Student: The target is the central coiled coil domain-containing protein of cilia- and flagella-associated protein 58, from Percomorphaceae.

Target sequence: MITASQSTEKQQNLVKLLEQDKKTLEHEINGYRQEAQKQRKIIQQLEKERDRYINETSSLMQKAGLLYCISSQQYL

Starting binder: DNDGLTPLQLRIRILQATIIILKAIISILKKIIILQAMPKGDKKARKALKKVIRKDIKGLKKDVKKLAKLFKDEAKAYEKIAKMNGDAINN

Backbone model:
Amino acid sequence: MITASQSTEKQQNLVKLLEQDKKTLEHEINGYRQEAQKQRKIIQQLEKERDRYINETSSLMQKAGLLYCISSQQYL
Amino acid sequence: DNDGLTPLQLRIRILQATIIILKAIISILKKIIILQAMPKGDKKARKALKKVIRKDIKGLKKDVKKLAKLFKDEAKAYEKIAKMNGDAINN
Repeated sequence: MITASQSTEKQQNLVKLLEQDKKTLEHEINGYRQEAQKQRKIIQQLEKERDRYINETSSLMQKAGLLYCISSQQYL
Repeated sequence: DNDGLTPLQLRIRILQATIIILKAIISILKKIIILQAMPKGDKKARKALKKVIRKDIKGLKKDVKKLAKLFKDEAKAYEKIAKMNGDAINN
């Protein structure tokens, strides 16, 4: 037979276990948040790098003489 | 196969593959510029460079196919998320 004092102690122990589980889950959630932030930073860096290469590609296409090909295609 | 990747991880892979393709295009364009500056009389050197350019274009086509697969995998990842959201709303 469980007394009122023993029942209260079991409830307090359960609350303590649930609080520890909550703390563990909060730590895991923060870890996932930090990983997502790292991935977003990597994406931002890669987008800047991609844009730089797009600009260089455009410059080189002009240098490769696409305008020269247009002038040679003029027919009477 | 990339079926286990998150959308953020797939976006990173797509950007990395895109950068590889742009670097390959830049390399090919630089070789075309060199070819345009070469003396027309040196037919062996010009032919050798043209062969390298053709090989590089073949490699570029392969890289574009890999990027297309990554976009397909990204679309599948978003379809999976949309299905999960639809199931949650209906349940």

All structures and binding changes here are computed predictions, not observations.

Trial 1 is L15Y/I26F. The binder's Leu15 rests against target Ile43, Leu46, Glu47 and Arg50, and its Ile26 against Tyr53, Glu56 and Leu60. Would this be a step backward?

Tutor: Yes, predicted binding worsens greatly, and no reliable pose emerges. Either aromatic ring may be too bulky.

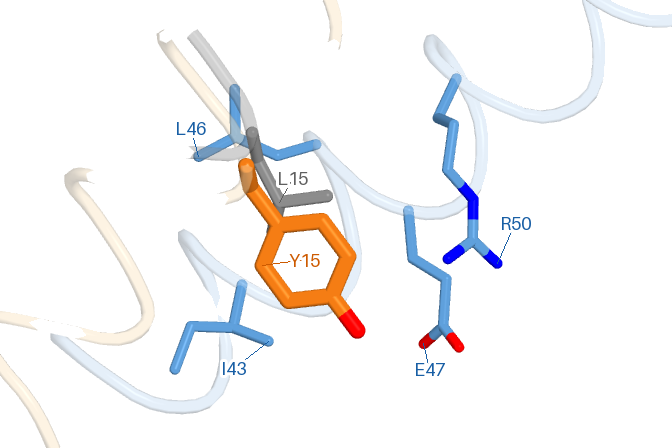
L15Y beside Ile43, Leu46, Glu47 and Arg50, with the old side chain gray, the new orange and target residues blue. Dashes in these pictures mark polar contacts in a single prediction; the text follows the consensus of the predictions, so the two can differ.

Student: Trial 2 is L8F/I12Q/L15Y/L29S. Leu8 touches target Ala36 and Gln39; Ile12 touches Gln39, Ile42 and Ile43; Leu29 touches Leu60 and Met61. Is the predicted effect positive, negative or null?

Tutor: Strongly negative, with the placement again uncertain. Tyr15 recurs, but making two hydrophobic contacts polar could also hurt.

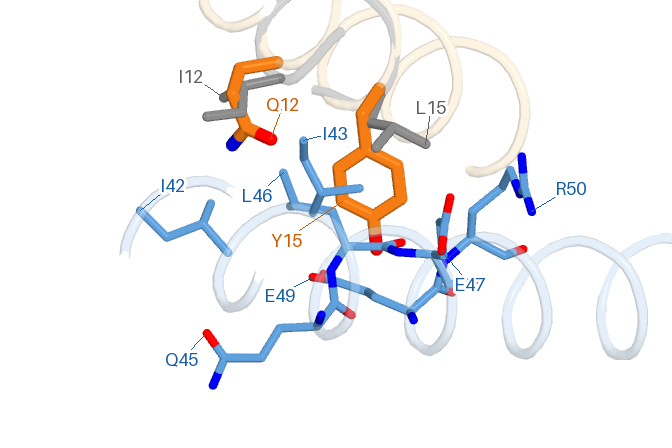
L15Y and I12Q laid onto the earlier pose, near target Ile42, Ile43 and Leu46.

Student: Trial 3, L8I/I12V/L15F/I33L, also changes Ile33, which meets target Lys63 and Ala64. Does it enhance predicted binding?

Tutor: No, it sharply reduces it, leaving no trustworthy pose. Three mutations are conservative, so I suspect the ring at 15.

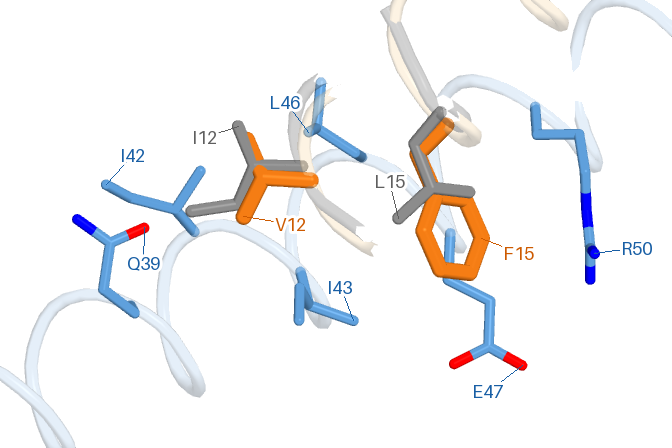
L15F and I12V near target Ile42, Ile43 and Leu46.

Student: Trial 4 is L8D/K72P. Leu8 lies against target Ala36 and Gln39, while Lys72 has no steady contact. How does the modelled interaction change?

Tutor: It is enhanced, and this becomes the running best. Asp8 touches target Gln39 and Ile43 and forms a salt bridge with Arg40, while binder Arg11 pairs with Glu47. Charge matching plausibly helps, though Pro72 could contribute indirectly.

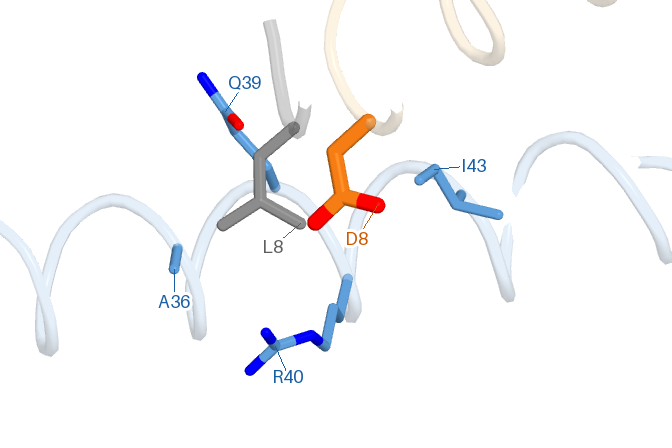
L8D near target Gln39, Arg40 and Ile43.

Student: Trial 5 is R11N/L15Y/K30F/E74K. Arg11 bridges to target Glu47, Lys30 bridges to Glu56, and Glu74 grazes Gln73 and Tyr75. A step backward?

Tutor: Yes, a large one in the prediction. The binder sits differently, with Tyr15 against target Tyr53 and Phe30 against Ile43. Removing both bridges and enlarging Leu15 probably destabilizes the original arrangement.

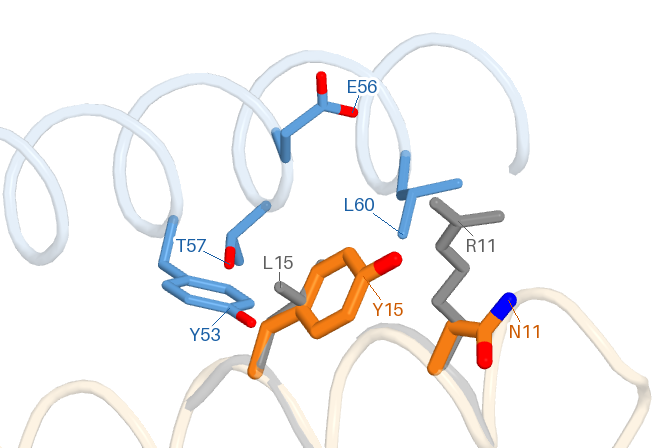
L15Y and R11N near target Tyr53, Glu56 and Leu60, with the old binder laid onto the new pose.

Student: Trial 6 is Q9D/L22Q/I81W/N85V. Gln9 brushes target Gln39, Leu22 contacts Tyr53 and Ile54, Ile81 contacts Met61, Tyr68 and Ile70, and Asn85 brushes Leu66. Positive, negative or null?

Tutor: About null, as computed. Asp9 and Gln22 hydrogen-bond to target Gln39 and Thr57 respectively, but Trp81 keeps only Met61. Gains and losses may cancel.

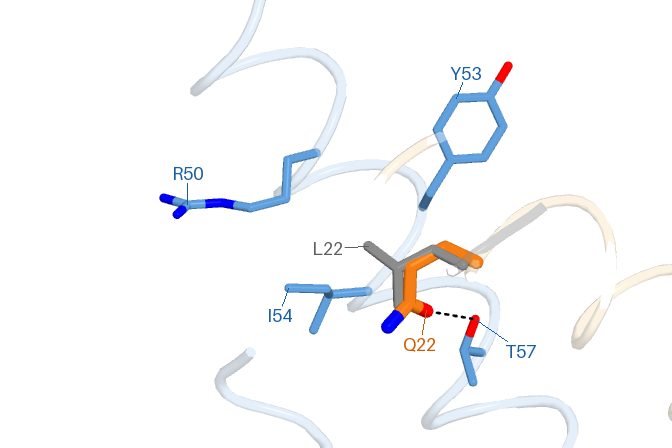
L22Q near target Tyr53, Ile54 and Thr57.

Student: Trial 7 is T18I/A77Q. Thr18 touches target Arg50, and Ala77 touches Tyr68. Does binding improve?

Tutor: No, predicted binding is essentially unaltered. Both contacts persist, and Gln77 adds a hydrogen bond to the backbone of target Ser71, perhaps merely replacing one to water.

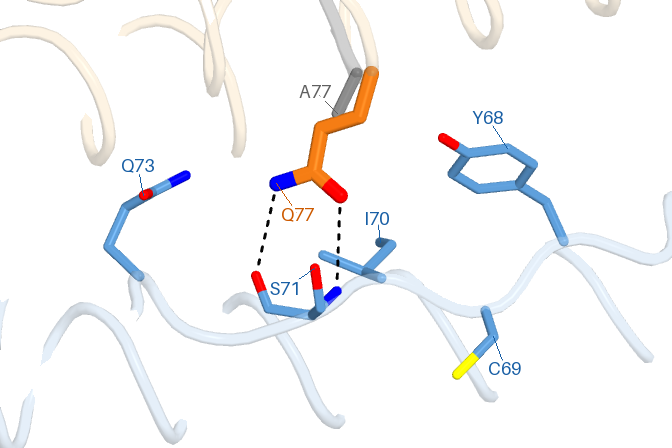
A77Q near target Tyr68 and Ser71.

Student: Trial 8 is L22D/I25Y. Leu22 leans on target Tyr53 and Ile54, and Ile25 barely reaches Thr57. What happens to the interaction?

Tutor: It is predicted to be greatly diminished. Tyr25 contacts target Thr57, but Asp22 loses Ile54, and Asp8 loses its bridge. Since glutamine was tolerated at 22, burying a charge may be the problem, or else Tyr25's bulk.

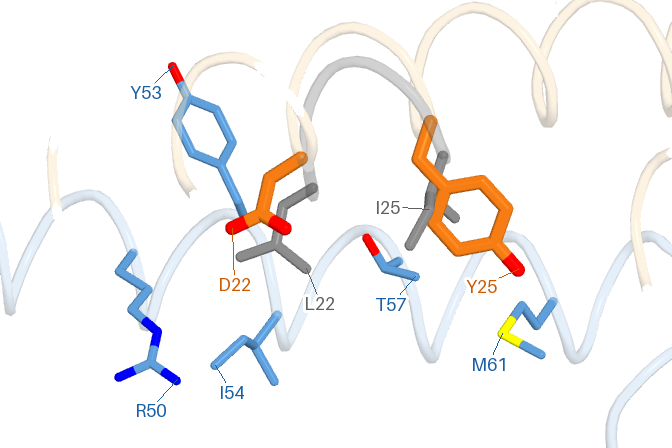
L22D and I25Y near target Tyr53, Ile54 and Thr57.

Student: Trial 9 is K23P/I26A/F71S/A77Q. Lys23 touches target Tyr53; Ile26 covers Tyr53, Glu56, Thr57 and Leu60; Phe71 grazes Tyr75; Ala77 meets Tyr68. Would this set the binder back?

Tutor: No, it is a predicted step forward and the new running best. Pro23 keeps target Tyr53, Ala26 makes only faint contact, and Gln77 bonds to Ser71. Binder Ile25 and the Leu22 backbone now engage Thr57. A smaller residue 26 may let the helices settle closer, though no mutation is isolated.

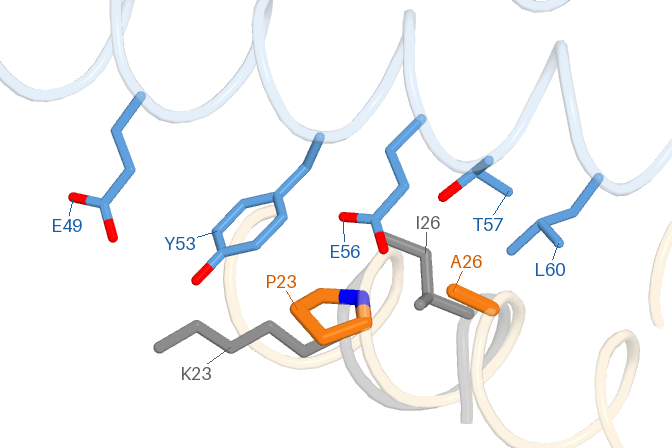
I26A and K23P near target Tyr53, Thr57 and Leu60.

Student: Trial 10 is A17V/N85L. Ala17 has no steady contact, and Asn85 skims target Leu66. Which way does predicted affinity go?

Tutor: It hardly moves. Val17 stays off the target and Leu85 still only skims Leu66, so the added hydrophobic surface apparently goes unused.

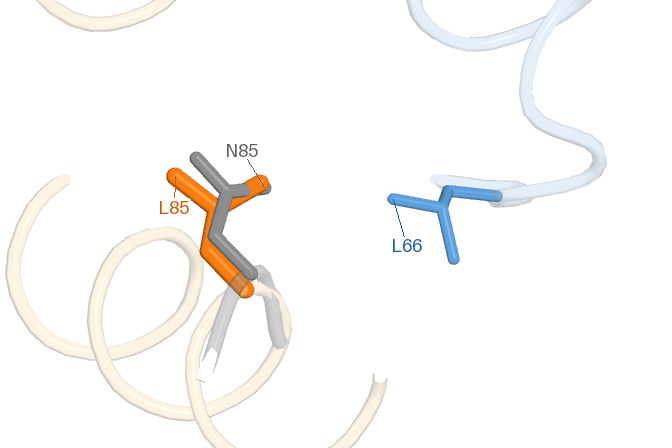
N85L beside target Leu66.

Student: Trial 11 is D1S/R11T/T18I/N85L. Asp1 has no steady partner. Arg11 touches target Ile43 and pairs with Glu47, but lies near Arg50. Thr18 and Asn85 sit as before. Is binding enhanced?

Tutor: Yes, in the prediction, making this the running best. Thr11 keeps target Ile43, and Tyr75 now contacts binder Thr11, Leu15 and Glu74. T18I and N85L appeared in neutral trials, so R11T is the likeliest contributor, perhaps relieving repulsion from Arg50 and making room for Tyr75.

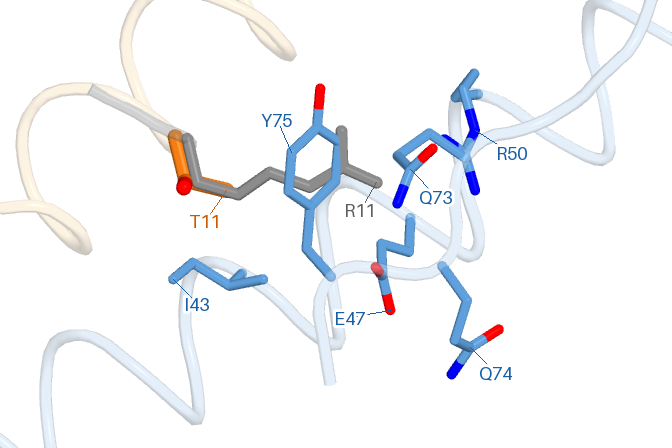
R11T near target Ile43, Glu47, Arg50 and Tyr75.

Student: Trial 12 is L15K/Q36K/D63N/Y78F. Leu15 now sits among target Ile43, Leu46, Glu47, Arg50 and Tyr75. Gln36 bonds to Ala64's backbone, Tyr78 grazes Ile70, and Asp63 has no steady contact. How does the interaction respond?

Tutor: Computed binding falls steeply. Lys36 keeps the backbone bond. Lys15 pairs with target Glu47 but approaches positive Arg50, and binder Ile12 and Ile19 lose Leu46. The bridge seemingly cannot repay the disturbed packing.

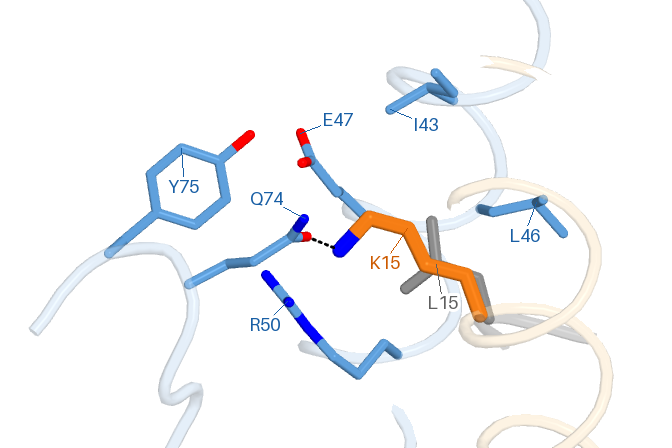
L15K near target Leu46, Glu47 and Arg50.

Student: Trial 13 is T6I/Q9D/I18K/L29M. Thr6 and Gln9 brush target Gln39, Ile18 rests on Arg50, and Leu29 on Leu60 and Met61. A step backward?

Tutor: Yes, a large predicted one, with no dependable pose to explain it. Lys18 might repel target Arg50, or Met29 might fit poorly.

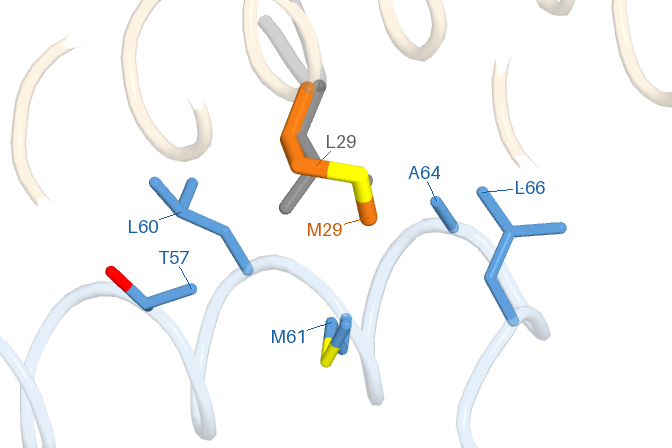
L29M near target Leu60 and Met61.

Student: Trial 14 is L15S/M84W. Leu15 occupies its usual site, and Met84 contacts target Met61, Leu66 and Tyr68. Positive, negative or null?

Tutor: Negative, by the prediction. Ser15 retains only target Leu46, probably leaving a gap. Trp84 shifts to Ala64, Gly65 and Leu66, which may also cost something.

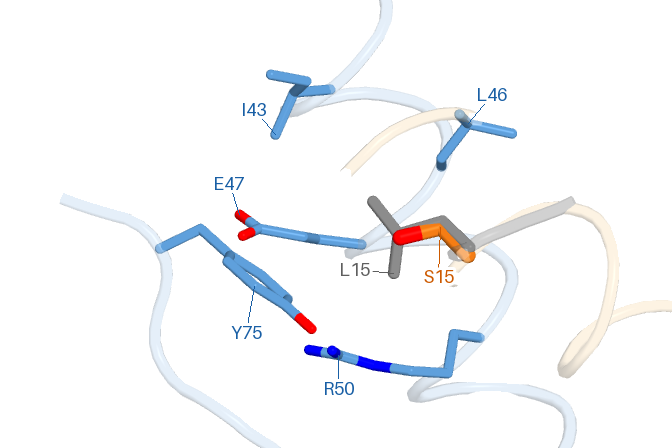
L15S near target Ile43, Leu46 and Tyr75.

Student: Trial 15 is T11K/L15K/P23I/G59I. Thr11 shares target Ile43 and Tyr75 with Leu15, Pro23 touches Tyr53, and Gly59 has no steady contact. Does this enhance binding?

Tutor: No, predicted binding drops. Ile23 keeps target Tyr53, but both lysines lose Tyr75, and Lys15 again bridges to Glu47 near Arg50. Positive charge seems ill suited here.

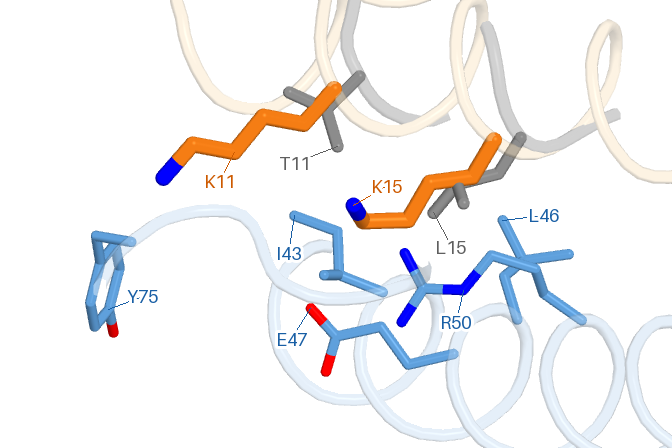
L15K and T11K near target Glu47, Arg50 and Tyr75.

Student: Trial 16 is L15R/L22M/I33M/Q77L. Besides Leu15, that changes Leu22 on target Tyr53 and Ile54, Ile33 on Lys63 and Ala64, and Gln77 on Tyr68 and Ser71. What becomes of the interaction?

Tutor: It is expected to weaken greatly. The methionines keep those partners, but Leu77 loses its contacts. Arg15 pairs with target Glu47 near Arg50 and gives up Ile43 and Tyr75. Either loss could matter.

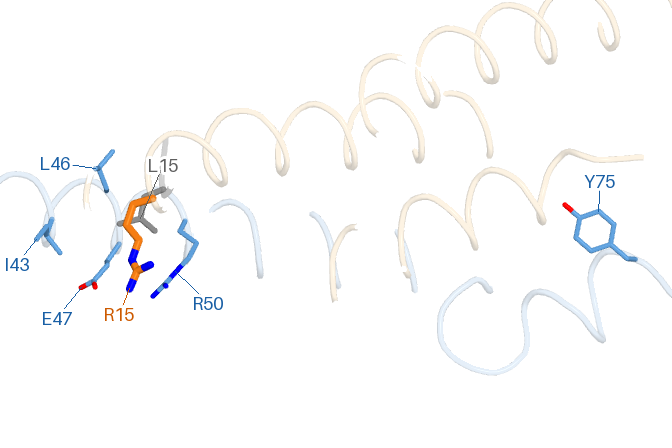
L15R near target Ile43, Glu47, Arg50 and Tyr75.

Student: Which design is best overall?

Tutor: Trial 11's, which also carries the mutations of trials 4 and 9 and is predicted to bind far better than the start.

Final sequence: SNDGLTPDQLTIRILQAIIIILPAIASILKKIIILQAMPKGDKKARKALKKVIRKDIKGLKKDVKKLAKLSPDEAKQYEKIAKMLGDAINN

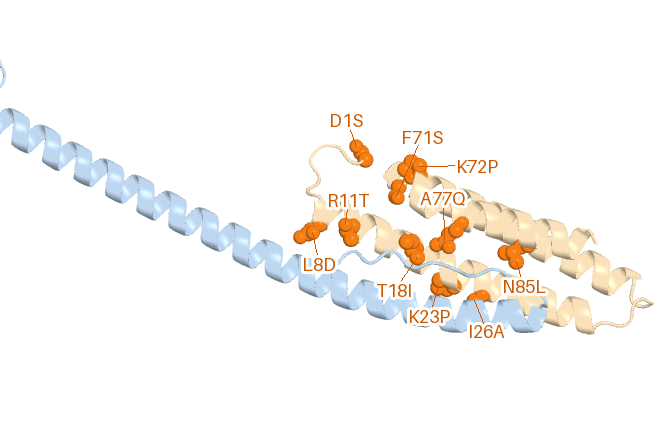
The final complex, with the target pale blue, the binder pale orange and changed side chains as orange spheres.

Student: What does this target want from a binder?

Tutor: The predictions favor an aliphatic stripe on the binder's first helix, with Ile12, Leu15, Ile19, Leu22, Leu29 and Ile33 following the target from Ile42 to Ala64. Keep Leu15: every aromatic, positive or small polar replacement fared worse, though always alongside other mutations.

They also favor Asp8 opposite target Arg40, a compact neutral residue at 11 and a small one at 26. On the binder's third helix, Ile81 and Met84 cover target Met61 and Tyr68, while polar Glu74 and Gln77 bond to Tyr75 and Ser71. Avoid positive charge near target Arg50, a charge at binder position 22, and trading hydrophobic packing for a salt bridge.